Designing a minibinder against an Aliivibrio CZB domain protein

The target is a CZB domain-containing protein from Aliivibrio, and the sequence shown may be a single domain of it.

Target sequence: MVWKANIYQRVHKHDFNDSGVADHHQCRLGKWYYAGRGKQLFSNCISYKELETPHASVHSEGRLALQAFNNGDNDKGMHHLALMENAAEKVIDLLDKIEDEIHLLSK

Starting design, a minibinder of 78 residues: NKGSIASQINSLQQREANILRRARIKSERRFRAFVEELEEELKAADGKKKKKLAKKIKKKIKKQQELREELLELMRSV

A model of the two together, with the target as the first chain:
């Protein structure tokens, strides 16, 4: 359900196989962005357009974290988890700005 | 190592929870301000126009709430 929760669960279980970890096109936000309501409603919104890069980074950093843990490099694994969370914060900030931008348009 | 990793993950997850909580608070404040501004617009409208405007405002509020909930759910899904 929550993509990042799956990453943390895998780390907790020491299950570092990343096959079946959804990429950023297959997750809920990705479906909304590339083929869903996001594309239909917000394609002209600057904050919407900016979502793609940090969103892809959430997924790539999560996978890199699993790969690092799989190689026994816990410090590198934790570094990538921190980068994943930094990217996720940017995504949340942009989603918040989309709401603000739409609110302004309605005024 | 186990305790260190688990403690660091807990800190990251607490940071995320705080970010989401702050975003939810900002979203609620924006929605309240949106509703209040529309209600003031309705208050200023006269007779016949007021009834038509009230219907339009009700639809705007519903649409905005649905959008708000959609965006908040997306934030949680990251």
């Amino acid at each position: 359900m929550v993509w990042k929760a799956n990453i943390y669960q895998r780390v907790h279980k020491h299950d570092f196989n990343d096959s079946g970890v959804a990429d950023h096109h297959q997750c809920r936000l990705g479906k909304w962005y590339y083929a869903g309501r996001g594309k239909q409603l917000f394609s002209n919104c600057i904050s919407y357009k900016e979502l793609e890069t940090p969103h892809a980074s959430v997924h790539s950093e999560g996978r890199l974290a699993l790969q690092a843990f799989n190689n026994g490099d816990n410090d590198k694994g934790m570094h990538h988890l921190a980068l994943m969370e930094n990217a996720a914060e940017k995504v949340i900030d942009l989603l918040d700005k989309i709401e603000d931008e739409i609110h302004l348009l309605s005024k | 190592n186990k305790g260190s990793i688990a403690s660091q993950i807990n800190s990251l997850q607490q940071r995320e929870a705080n970010i989401l909580r702050r975003a939810r608070i900002k979203s609620e404040r924006r929605f309240r301000a949106f509703v209040e501004e529309l209600e003031e617009e309705l208050k200023a409208a006269d007779g016949k126009k007021k009834k038509k405007l009230a219907k339009k405002i009700k639809k705007k509020i519903k649409k905005q709430q649905e959008l708000r909930e959609e965006l908040l759910e997306l934030m949680r899904s990251v």

The site is mostly helical. It includes nonpolar target residues such as L29, W32, M78, L81, I92 and L95, an acidic stretch at D96, E99 and D100, and the basic side chains R28 and R37. The binder lays two helices across it, with its last residue near target K4.

All structures and outcomes here come from computation, and none has been measured in an experiment. Each round makes substitutions in the best design so far, called the incumbent, and is judged against it.

Round 1. What does R15Q+E37G do to the starting design? Prediction: Computed binding is about the same, so the start remains the incumbent. In helix 1, binder R15 forms a hydrogen bond to target N86 and a salt bridge to E89, whereas glutamine only grazes them. Glycine at 37 gives up a salt bridge to target K107. These charge pairs seem to contribute little.

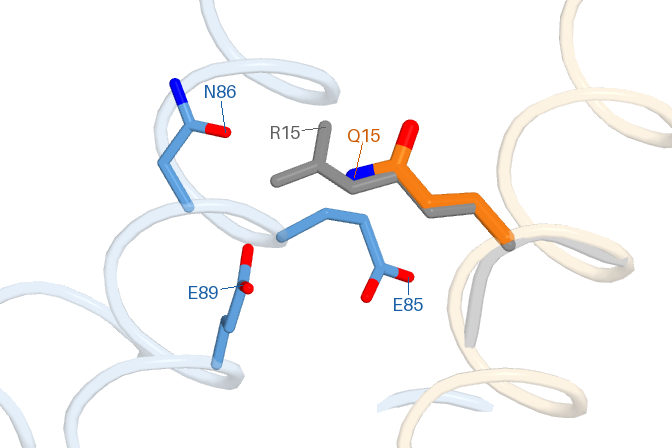
R15Q beside target E85, N86 and E89, with the old side chain gray, the new one orange and target residues blue. Dashes in these pictures mark polar contacts in a single prediction; the discussion ignores those that don't recur across predictions.

Round 2. How does Q13W+S77W fare, with a tryptophan in each helix? Prediction: Predicted affinity falls, and the pair is dropped. Binder position 13 keeps its contact with target Y8 and adds M1 and A5, while position 77 keeps target R28 and adds V2. The contacts do not explain the loss, but touching more of the target is evidently no guarantee of improvement.

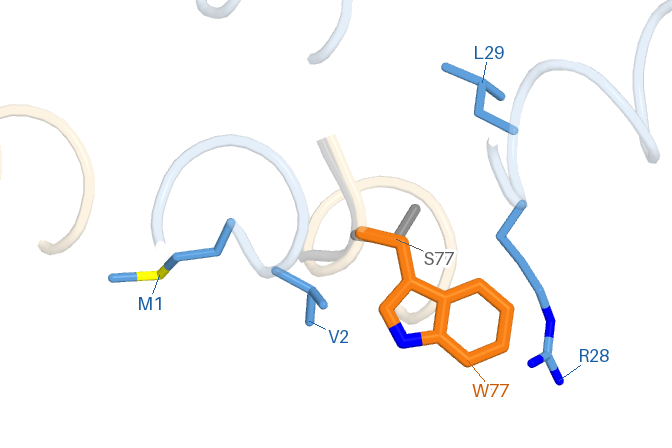
S77W with target M1, V2, R28 and L29.

Round 3. What follows from K63Y+V78L? Prediction: Predicted binding is stronger, and this design becomes the incumbent. The binder's last residue keeps its backbone hydrogen bond to target K4, while its packing moves from target V58 and A88 to A88 and V91. In helix 2, tyrosine 63 just brushes target L41, where lysine had no lasting contact. The longer leucine may fit its nonpolar patch better, though neither substitution is tested alone.

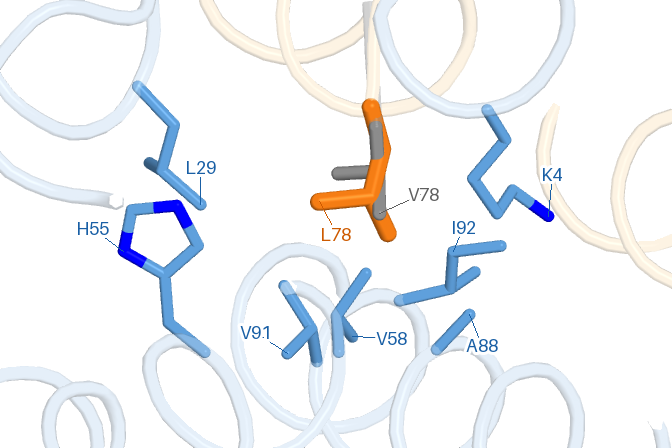
V78L among target K4, L29, H55, V58, A88, V91 and I92.

Round 4. Does Q13Y+R30H, both in helix 1, alter the result? Prediction: The modelled interaction gets weaker, and the incumbent stays. Binder R30 forms salt bridges with target D96 and E99, which histidine exchanges for a hydrogen bond to D100. A shorter, mostly neutral side chain plausibly suits this acidic stretch less well. Position 13 also shifts from target Y8 to M1, so it may share the blame.

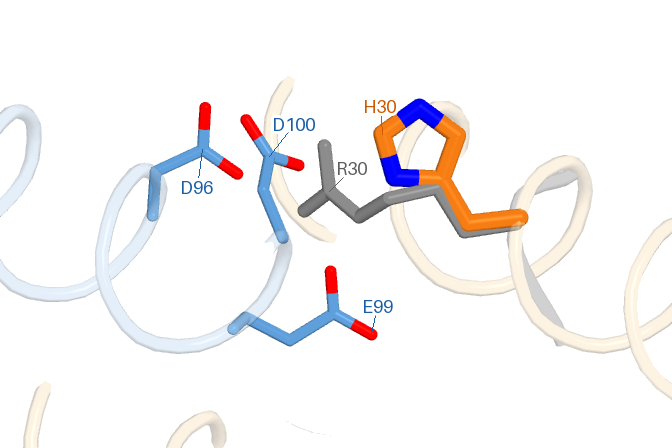
R30H facing target D96, E99 and D100.

Round 5. What is the effect of R30K+Q64Y? Prediction: Predicted affinity rises, and both substitutions join the incumbent. Lysine keeps the salt bridge to target D96, hydrogen-bonds to that residue's backbone, and bridges to D100 in place of E99, against which it now rests. In helix 2, tyrosine 64 lies against target I102, as glutamine did. A better-placed charge, a broader packing surface or both could account for the gain.

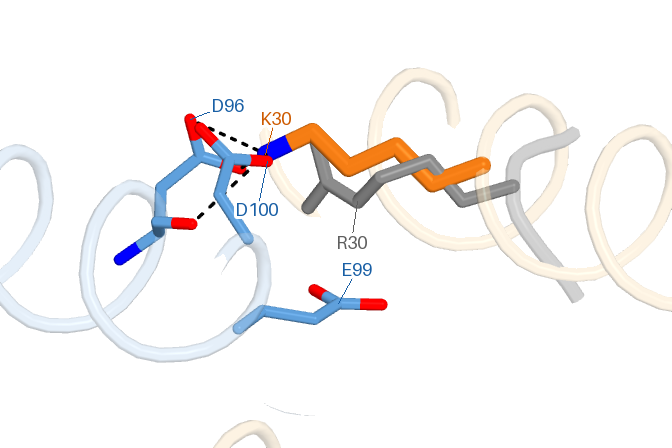
R30K facing target D96, E99 and D100.

Round 6. How does R68H+R76L in helix 2 compare? Prediction: Computed binding goes down, so neither substitution is kept. Binder R68 has a salt bridge with target E99, which becomes a hydrogen bond with histidine. Leucine 76 removes a positive charge near target R28 and only skims V2. Since that should ease repulsion, the lost charge at 68 is the likelier cause, although the pair does not prove it.

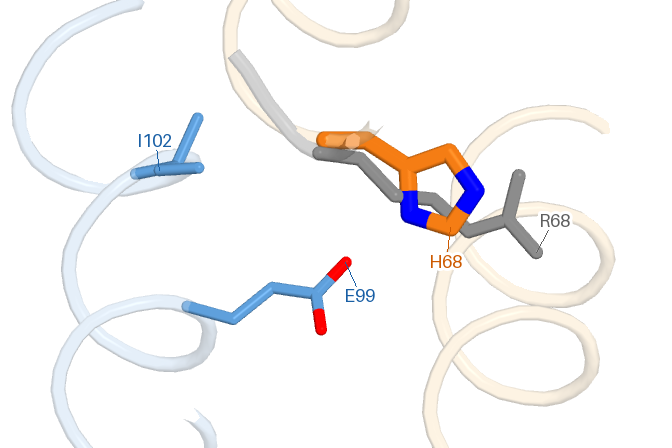
R68H near target E99 and I102.

Round 7. What happens with L20A+K30V in helix 1? Prediction: Predicted affinity decreases, and the incumbent stands. Alanine no longer reaches target I92, which binder L20 covers. Valine hardly meets target D100 and loses the lysine's salt bridges to D96 and D100. Either loss could matter, and together with round 4 the result suggests that position 30 benefits from a long, positive side chain.

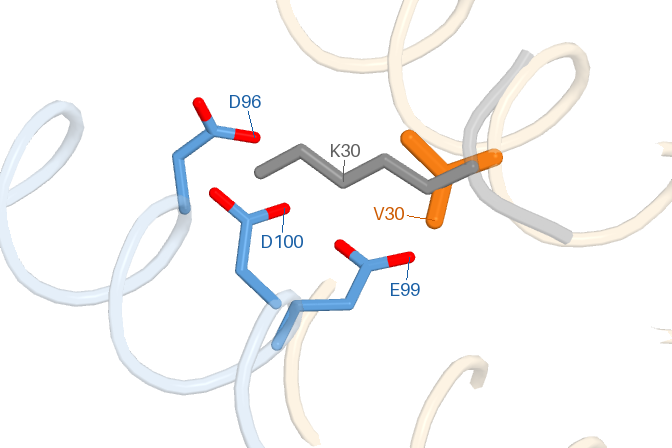
K30V facing target D96, E99 and D100.

Round 8. Where does E66W+M75F in helix 2 lead? Prediction: Predicted binding is weaker, and the pair is set aside. Tryptophan 66 leans on target R37, which glutamate only grazed. Phenylalanine 75 retains the methionine's contacts with target I92 and L95 but not D96. A rigid ring may fit there less well than a flexible chain, or removing a negative charge near target R37 may carry a cost.

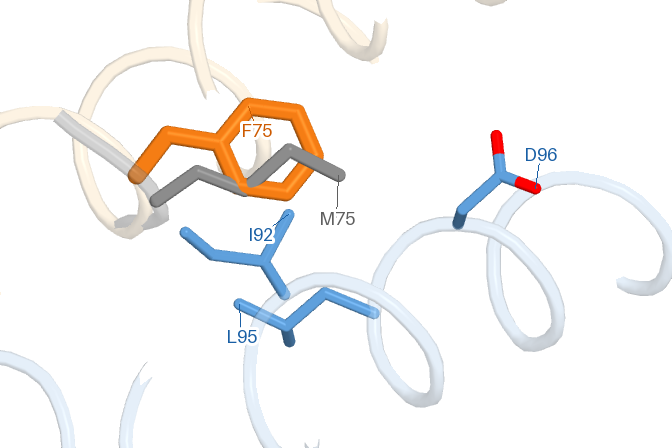
M75F against target I92, L95 and D96.

Round 9. What comes of shortening two acidic side chains in helix 2 with E70D+E73D? Prediction: The modelled interaction is essentially unchanged, and the incumbent stays. Binder E70 packs against and hydrogen-bonds to target W32 and forms a salt bridge with R37, while aspartate scarcely reaches R37. Position 73 keeps its salt bridge to target R28. The contacts of binder E70 therefore look dispensable.

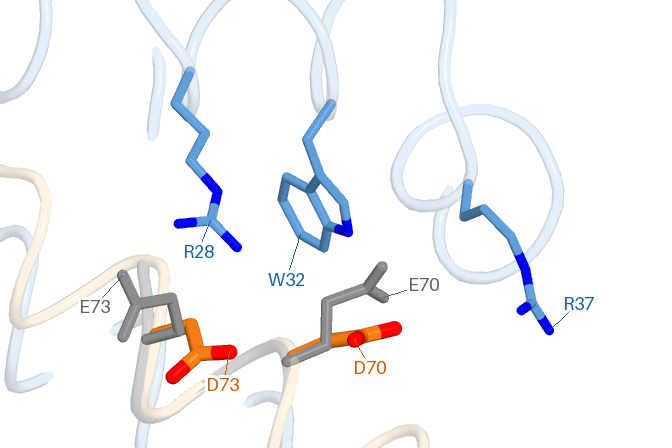
E70D+E73D with target R28, W32 and R37.

Round 10. How does the design respond to I5V+Q13S, early in helix 1? Prediction: Predicted affinity holds about level, and the pair is not adopted. Valine 5 keeps the contact with target N74 and adds F69, while serine 13 loses the glutamine's contact with target Y8. Position 13 thus appears to tolerate a small side chain, whereas both pairs that put an aromatic ring there fare worse.

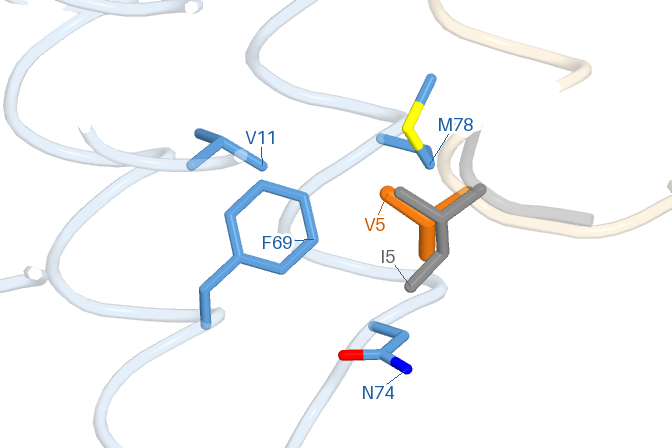
I5V near target V11, F69, N74 and M78.

Round 11. What about I5Q+I19V in the same helix? Prediction: Computed binding barely moves, leaving the incumbent in place. Glutamine 5 rests on target M78 instead of N74, and valine 19 touches target E89 and I92 just as isoleucine does. Position 5 apparently need not be nonpolar, and a slightly smaller branched side chain seems sufficient at 19.

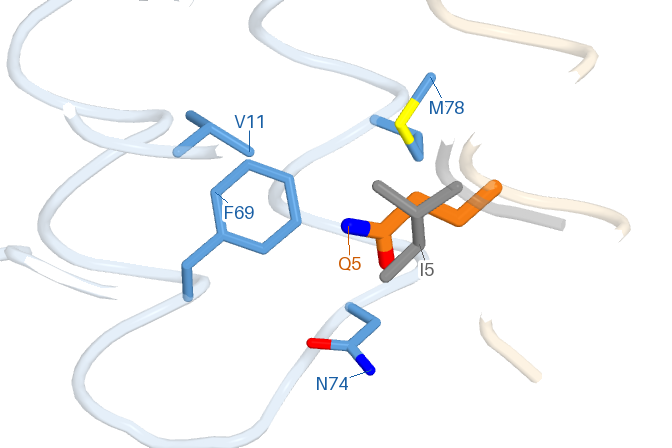
I5Q near target V11, F69, N74 and M78.

Round 12. What does R15N+L78I do? Prediction: Predicted binding is much the same, and neither substitution is carried forward. Asparagine 15 loses the arginine's links to target N86 and E89, echoing round 1. Isoleucine 78 keeps the contacts with target K4, A88 and V91, adding packing against L29 and a backbone hydrogen bond to W3. This nonpolar patch seems to accept either isomer.

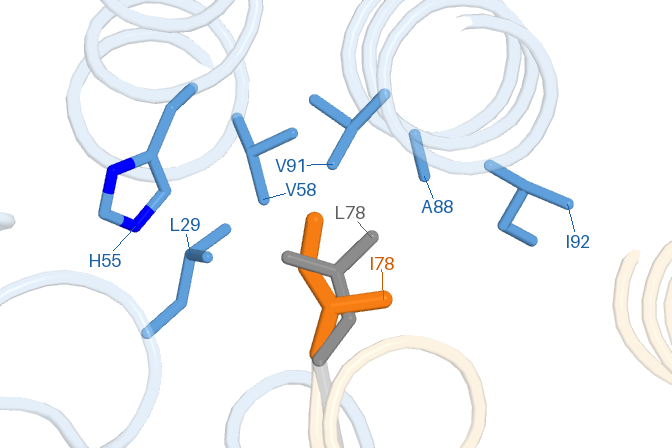
L78I among target L29, H55, V58, A88, V91 and I92.

Round 13. How does I9M+E70Q turn out? Prediction: Predicted affinity stays about where it was, so the incumbent remains. In helix 1, binder I9 sits against target Y8, V11, M78 and L81, and the similarly nonpolar methionine keeps these and adds H12. Glutamine 70 still lies on target W32 but loses the hydrogen bond and the salt bridge to R37. Binder E66 now pairs with that arginine, which may compensate.

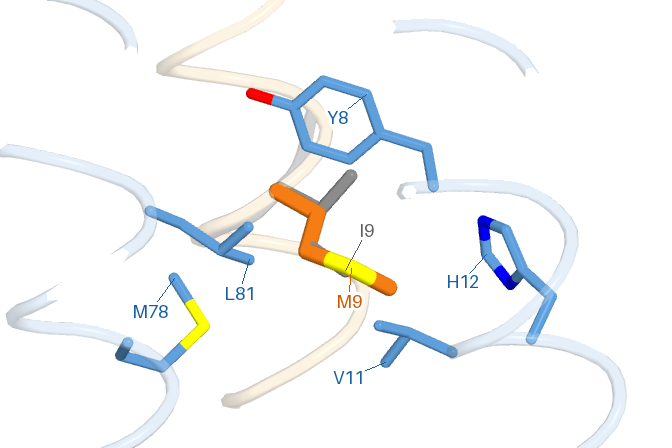
I9M with target Y8, V11, H12, M78 and L81.

Round 14. What results from I9S+R15H? Prediction: The modelled interaction is about as strong as before, and the incumbent is retained. Serine 9 touches only target Y8, giving up V11, M78 and L81. Histidine 15 makes glancing contact with target E89 in place of the arginine's hydrogen bond and salt bridge. Although binder I9 looks well packed, much of that packing appears to be optional.

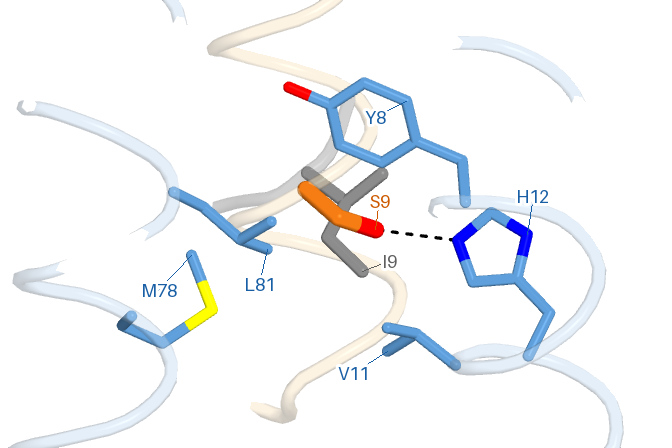
I9S with target Y8, V11, H12, M78 and L81.

Round 15. Does E73Y+S77K, near the end of helix 2, make a difference? Prediction: Computed binding is roughly unchanged, and the pair is not kept. Tyrosine 73 replaces the salt bridge to target R28 with a hydrogen bond and packing. Lysine 77 still touches target R28 and adds V2, but lacks the serine's backbone hydrogen bond to W3. The new contacts may simply offset the lost ones.

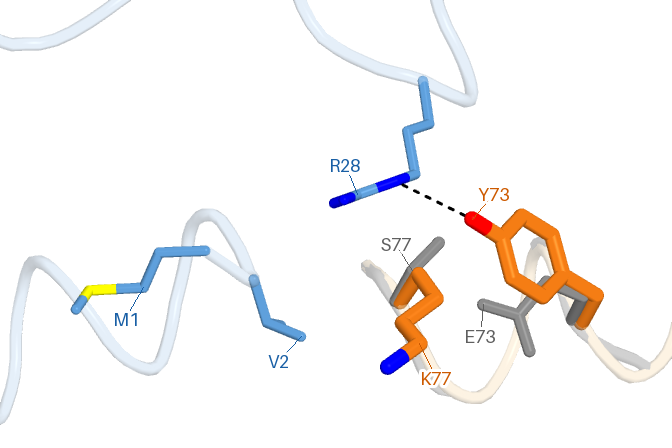
E73Y+S77K beside target M1, V2 and R28.

Round 16. What is the outcome of I9H+E70F? Prediction: Predicted affinity falls, and the incumbent carries on. Histidine 9 keeps target Y8, V11 and M78 but loses L81. Phenylalanine 70 rests on target W32 without the glutamate's hydrogen bond or its salt bridge to R37. Earlier rounds shed these same contacts without harm, so the losses alone do not explain the result. One or both rings may fit awkwardly.

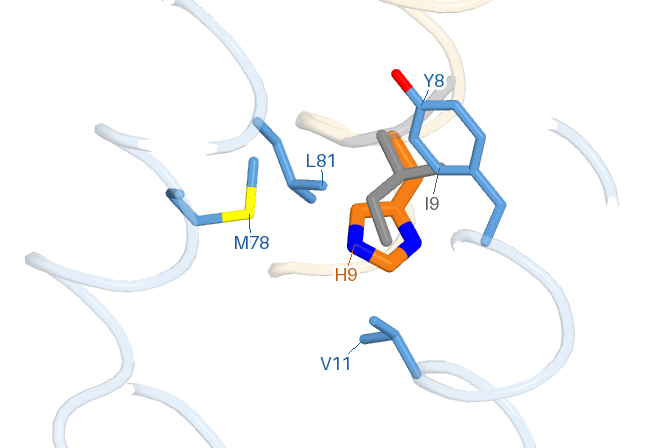
I9H with target Y8, V11, M78 and L81.

Round 17. How does L12Q+R68E fare? Prediction: Predicted binding is far weaker, and the pair is rejected. The variant cannot be placed reliably on the target, so its contacts are unknown. In the incumbent, binder L12 in helix 1 nestles against target L81, A82 and E85, and binder R68 pairs with target E99. A polar amide on a largely nonpolar patch and an acid facing another acid could each be damaging, and their effects cannot be separated here.

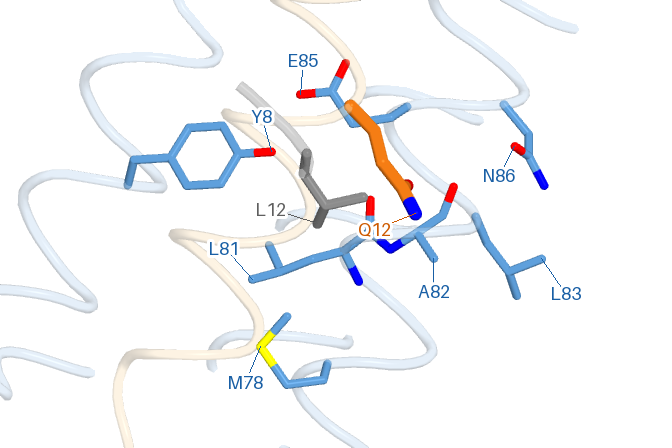
L12Q laid onto the earlier design's pose, with target Y8, M78, L81, A82, L83, E85 and N86.

Round 18. What happens with I9T+R76N? Prediction: Computed binding stays about level, and the incumbent is kept. Threonine 9 retains target Y8 and M78, loses V11 and L81, and gains packing and a hydrogen bond with H12. Asparagine 76 removes the positive charge near target R28 and only brushes V2. As in round 6, relieving that apparent repulsion brings no net benefit.

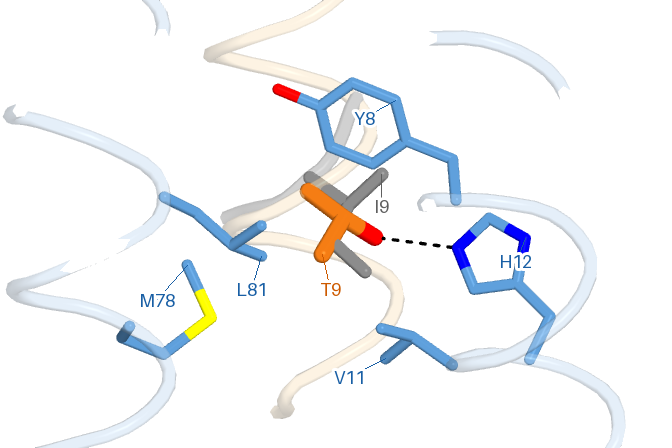
I9T with target Y8, V11, H12, M78 and L81.

The best design overall is the incumbent from round 5, which carries R30K+K63Y+Q64Y+V78L. Its predicted binding is stronger than that of the start, and its interface is modelled with confidence.

Final sequence: NKGSIASQINSLQQREANILRRARIKSERKFRAFVEELEEELKAADGKKKKKLAKKIKKKIKYYQELREELLELMRSL

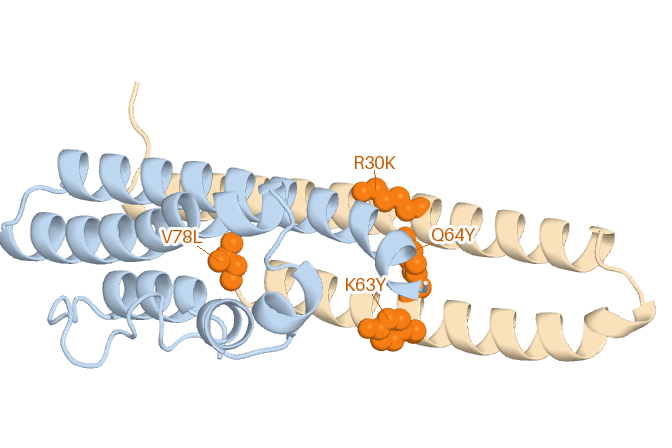
The whole final complex, with the target pale blue, the binder pale orange and the side chains that differ from the start as orange spheres.

What does this target want from a binder? The predictions favor positive side chains facing target D96, E99 and D100, with lysine at binder position 30 and arginine at 68. They also favor nonpolar side chains without rings at several packing sites: leucine at 12 against target L81 and A82, leucine at 20 and methionine at 75 around target I92, and leucine or isoleucine at 78 against target A88 and V91. Tyrosines at binder positions 63 and 64 accompany the gains. Because substitutions come in pairs, each of these preferences is an inference. Binder L67, L71 and L74 also pack into the modelled interface, but are never varied.

The predictions are more permissive at binder positions 5, 15 and 73, and at 9 and 70 for the replacements without rings. They disfavor pairs that remove or reverse the charge at 30 or 68, make 12 polar or shrink 20, as well as those that place rings at 9, 13, 66, 70 or 75, even when new contacts appear.